The starting design was a nanobody, modelled against the multifunctional methyltransferase subunit TRM112-like protein from Protostomia.

Target sequence: MKLLTHNFLSSRFLKNVTTGYPLKLTIEEKNVVEAEIDVNFLKNVMVKIDYAVLYEAAKSVGEDENLPSPNAIVDIDSLNEQQLKQLHRVLVCLDVVIGSLECPETGRIFPIRDGIPNLLVNEDEVS

Starting nanobody: QVQLQESGGGLVQAGGSLRLSCAASGNIFFGFVVGWYRQAPGKEREFVAAILGEDETAYADSVKGRFTISRDNAKNTVYLQMNSLKPEDTAVYYCASDTWQYWGQGTQVTVSS

Residues are numbered sequentially along each chain, not by an antibody scheme. All structures and outcomes here were predicted by computation, and none was checked by experiment.

The nanobody lay across a largely helical surface. In CDR1, I28, F30 and F32 covered the target's I116, P117 and L119, while V33 met target L4. In CDR2, L52 nestled against target F8, V45 and K48, and E54 and E56 formed salt bridges with target R12 and K48. In CDR3, T99 and W100 together contacted target L4, F41 and V92, and framework F47 also leaned on F41. Each round compared a variant with the incumbent, the best design up to then.

Round 1 tried Y59I/T99R, which was likely a setback for binding. T99 had rested against the target's L4 and V92, whereas arginine found no lasting partner, perhaps because a long, charged side chain suits that hydrophobic patch poorly. Position 59 also lost its backbone hydrogen bond to target N44, so either replacement could have been responsible.

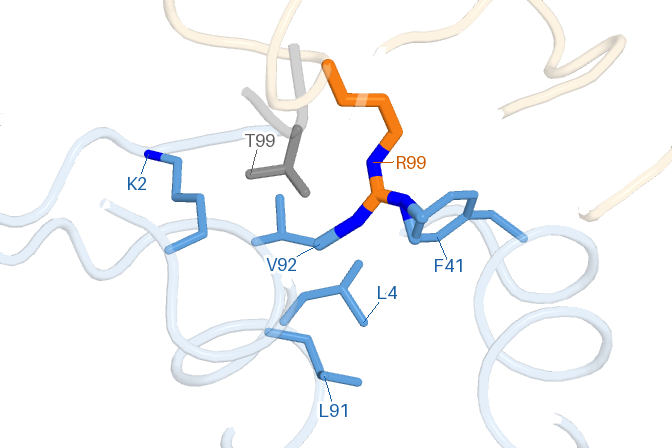
T99R near target K2, L4, F41, L91 and V92, with the old side chain gray, the new one orange and the target's residues blue. In every panel, a dashed line is a polar contact in that particular model; the text follows the consensus of the predictions, so the two can differ.

In round 2, G31N/T99V was predicted to benefit binding. G31 had only grazed the target's T5 and L9, while asparagine lay against target P117 and hydrogen-bonded to its backbone. Valine, shaped like threonine but with a methyl for the hydroxyl, kept the contacts with target L4 and V92 and added K2. Both replacements plausibly helped, and the pair became the incumbent.

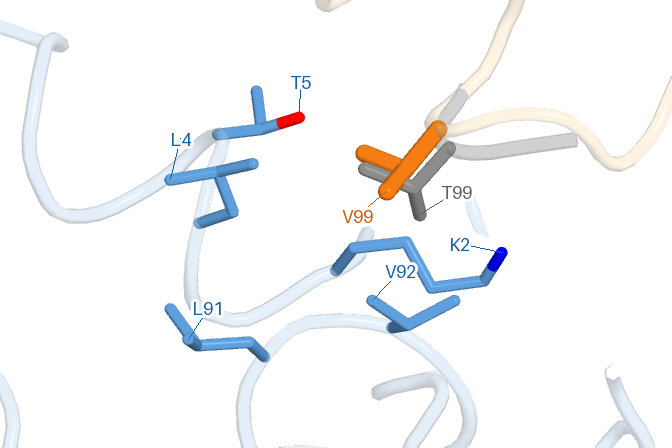
T99V among target K2, L4, T5, L91 and V92.

Between the incumbent and round 3's F29D/E56G, the better predicted binder was the incumbent. Position 29 made no consistent contact with either side chain. Glycine at 56 gave up both the contact with target F8 and the salt bridge to target K48, making it the likelier culprit.

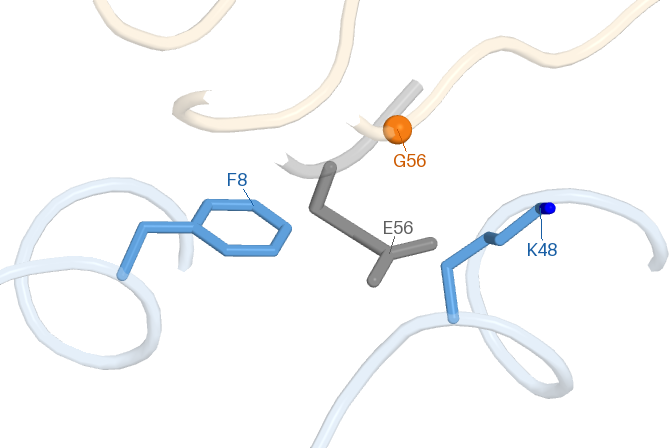
E56G beside target F8 and K48.

The computed call for L52K in round 4 was a large loss in binding. Leucine had fitted against the target's F8, V45 and K48, and with lysine the nanobody could not be placed reliably. A positive charge in a greasy pocket, next to another lysine, was a plausible cause.

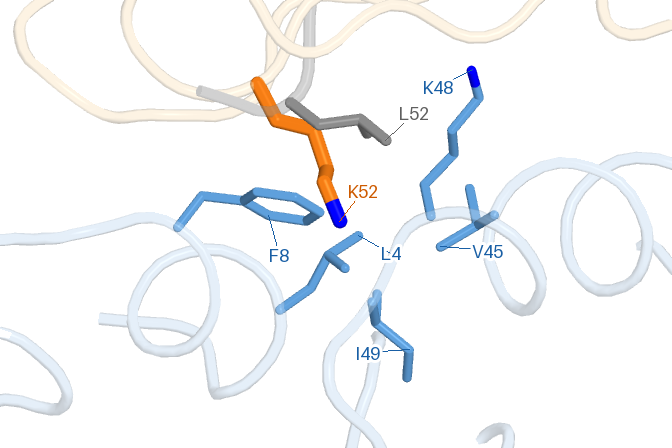
L52K laid onto the earlier design's pose, with target L4, F8, V45, K48 and I49.

Round 5 brought L52W, and predicted binding went sharply downward. Tryptophan still touched the target's F8 and K48 but lost V45, and the nanobody's E56 came away from F8. Being hydrophobic was apparently not enough, and the large ring may have been too bulky to settle in.

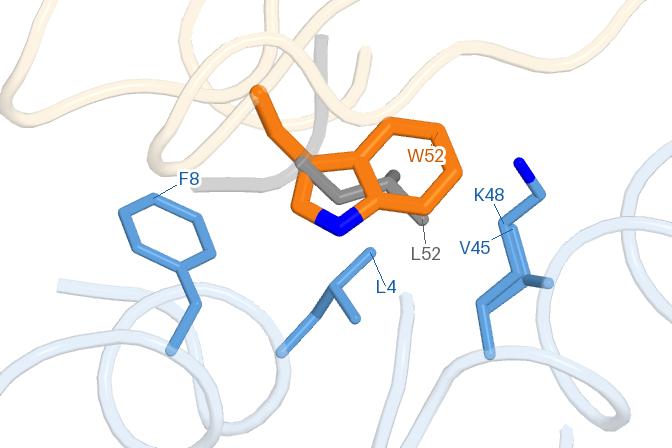
L52W with target L4, F8, V45 and K48.

Round 6 tested F29D/Q101R, a likely improvement in binding. Q101 had hydrogen-bonded to the target's K2 and touched the target's V33. Arginine instead formed a salt bridge with target D95, which may have outweighed its closeness to the positive K2. D29 again had no regular partner, pointing to arginine as the probable contributor. Both replacements were carried forward.

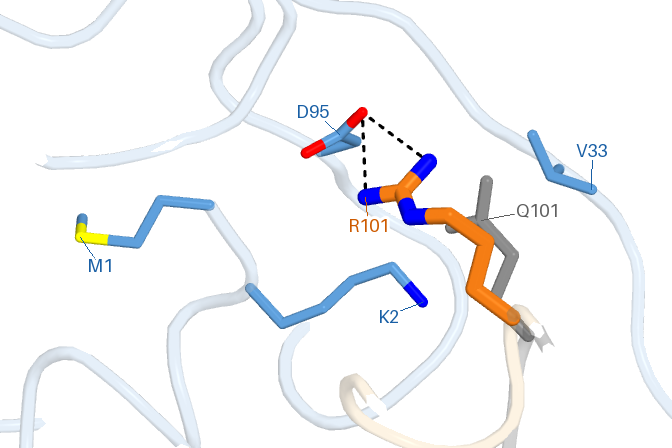
Q101R near target M1, K2, V33 and D95.

R101S, in round 7, was expected to be detrimental to binding. Serine restored a hydrogen bond to target K2 and removed the like-charge pairing, but gave up the bridge to target D95. As a lone replacement, it supported the idea that the salt bridge was worth more than it cost.

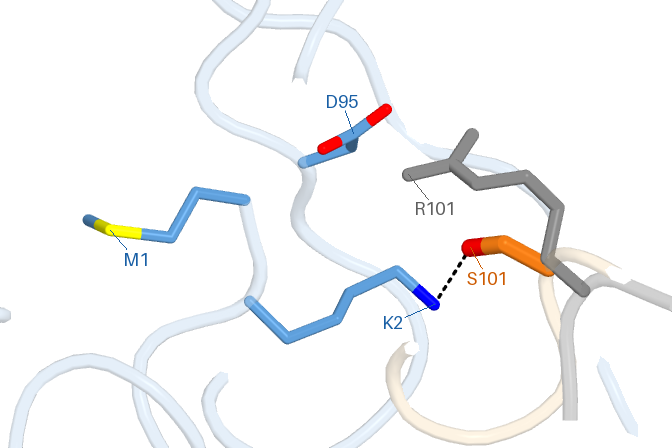
R101S near target M1, K2 and D95.

Of the incumbent and round 8's F32Y/L52F, the incumbent was by far the better predicted binder. F32 had contacted the target's T5, L9 and P117, while tyrosine kept only L9 and reached L119. Phenylalanine at 52 retained all three of leucine's partners, so the contacts alone did not explain so large a drop.

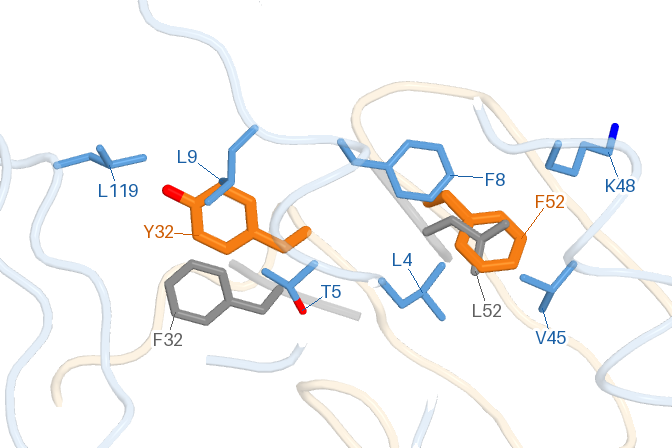
L52F and F32Y with target L4, T5, F8, L9, V45, K48 and L119.

For L52F/W100V in round 9, the predicted binding call was a heavy loss. This time phenylalanine lost target V45, as tryptophan had. Valine at 100 abandoned target F41 and only brushed V92, probably too short to stand in for the ring. The damage could not be divided between the two.

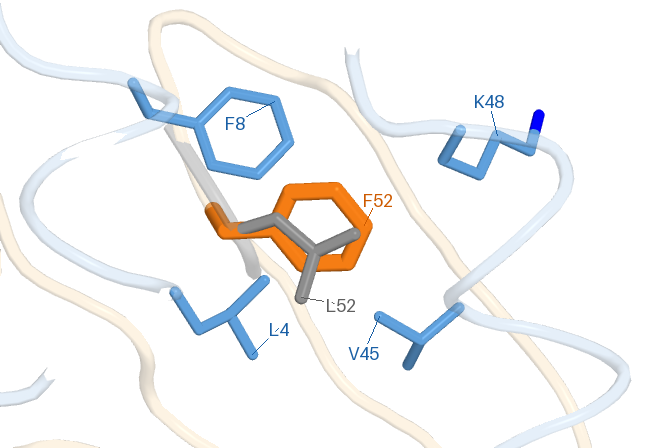
L52F against target L4, F8, V45 and K48.

Round 10 made the replacement E56D, and predicted binding moved in neither direction. The shorter aspartate lost the salt bridge and other contact with target K48 but stayed against target F8. That bridge therefore seemed dispensable, and in hindsight the loss of F8 may have mattered more in round 3. The incumbent kept E56.

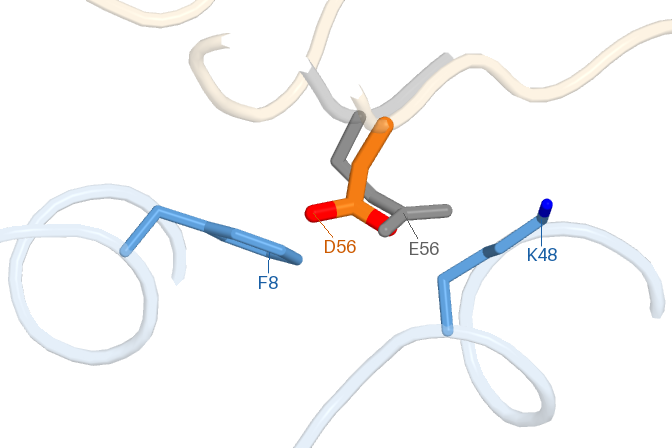
E56D beside target F8 and K48.

In round 11, L52I/R101Y was likely a major setback for binding. The model gave no trustworthy placement, leaving no new contacts to examine. Isoleucine branches closer to the backbone than leucine and may have fitted poorly against target F8 and V45, while tyrosine lacked the charge to pair with target D95.

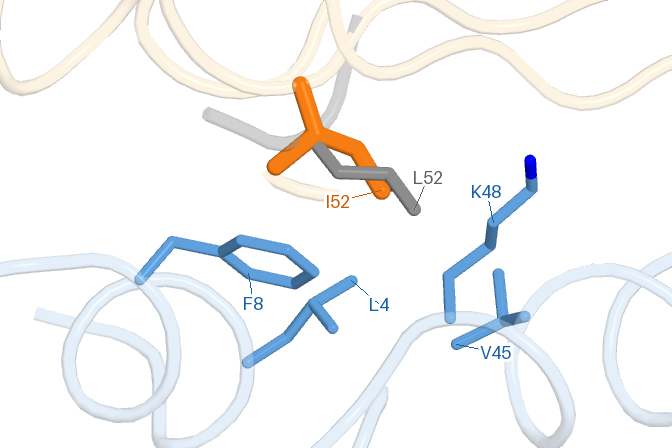
L52I with target L4, F8, V45 and K48.

Round 12's F32S/L52V was modelled as harmful to binding. Serine hydrogen-bonded to the target's T5 but let go of L9 and P117. Valine kept target F8 and V45 but no longer reached K48. The drop was milder than with the other variants at 52, perhaps because a smaller side chain was easier to accommodate, though S32 may also have played a part.

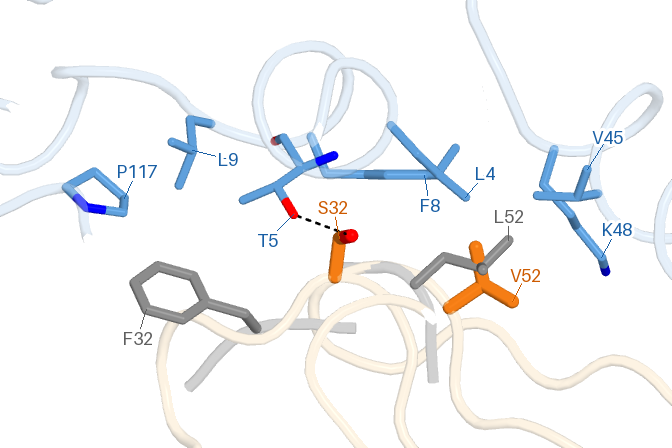
L52V and F32S with target L4, T5, F8, L9, V45, K48 and P117.

Set against round 13's T57I/V99T, the incumbent remained the better predicted binder. Position 57 lost its backbone hydrogen bond to target K48. Threonine at 99 gained a hydrogen bond to target T5 but lost contact with V92. This fitted a preference for a nonpolar residue at 99, without isolating it.

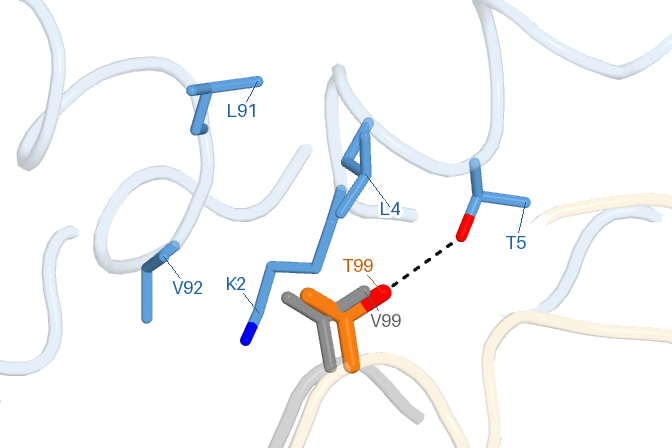
V99T among target K2, L4, T5, L91 and V92.

The computed call for F32G in round 14 was a gain in binding. The ring had lain against the target's T5, L9 and P117, and glycine scarcely reached T5. Other nanobody residues gained contacts, however: D29 met target I116, N31 met target L9, and Y37 hydrogen-bonded to target D38, although F47 and K64 each lost a hydrogen bond. Removing the ring may have let CDR1 settle more comfortably. This variant became the incumbent.

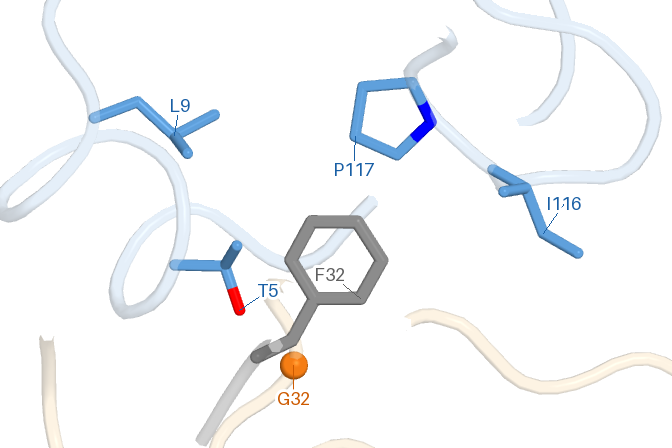
F32G near target T5, L9, I116 and P117.

With G32N/D98G in round 15, predicted binding headed downward. Asparagine, like glycine before it, only skimmed target T5, while position 98 lost its backbone hydrogen bond to target K2. The framework shifted too, with Y37 leaving target D38 and F47 and K64 regaining their hydrogen bonds. Neither replacement could be singled out.

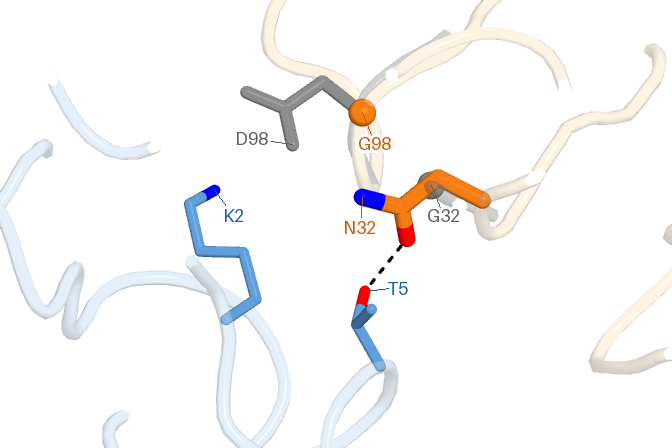
G32N and D98G near target K2 and T5.

Round 16 tried D98S, likely a severe setback for binding. Serine lost the backbone hydrogen bond to target K2, and the nanobody's N31 slipped off target L9. That bond had also vanished in the successful round 6, so its loss hardly explained the whole drop. Aspartate may have helped shape CDR3 or complemented the lysine's charge.

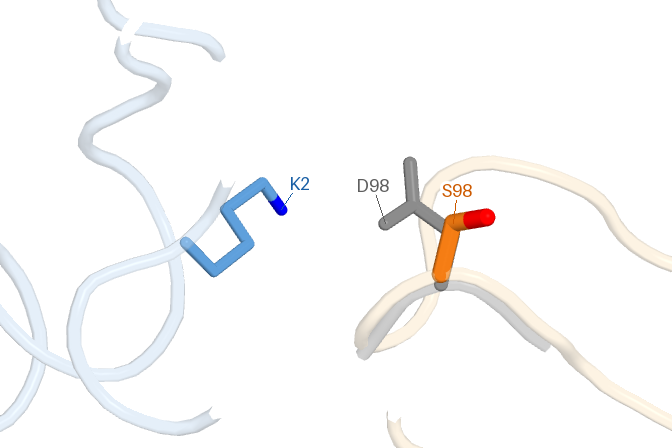
D98S beside target K2.

The best design overall was the round 14 variant, carrying F29D/G31N/F32G/T99V/Q101R. It was predicted to bind far better than the start, and its interface was modelled with confidence.

Final nanobody: QVQLQESGGGLVQAGGSLRLSCAASGNIDFNGVVGWYRQAPGKEREFVAAILGEDETAYADSVKGRFTISRDNAKNTVYLQMNSLKPEDTAVYYCASDVWRYWGQGTQVTVSS

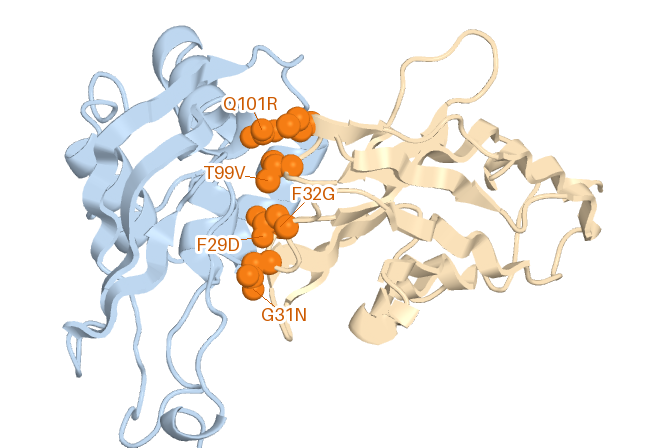
The whole final complex, with the target pale blue, the nanobody pale orange and the side chains that differ from the start as orange spheres.

For this target, the predictions favored a snug hydrophobic center with well-placed charges around it. Nanobody position 52 was best served by leucine against target F8, V45 and K48, since every variant with a charged, aromatic or beta-branched residue there fared worse. Valine at 99 suited target L4 and V92, and tryptophan at 100 covered target F41, although both were only varied alongside other replacements.

Around that center, the predictions favored arginine at 101 to pair with target D95 and aspartate at 98 beside target K2, with serine a poor substitute at either. Position 56 accepted either acidic residue against target F8. In CDR1, glycine was preferred to phenylalanine at 32, with D29 and N31 contacting target I116 and L9. The main things to avoid were bulk or charge at 52, a long charged residue at 99, and removing the side chain at 56 or the charge at 98 or 101.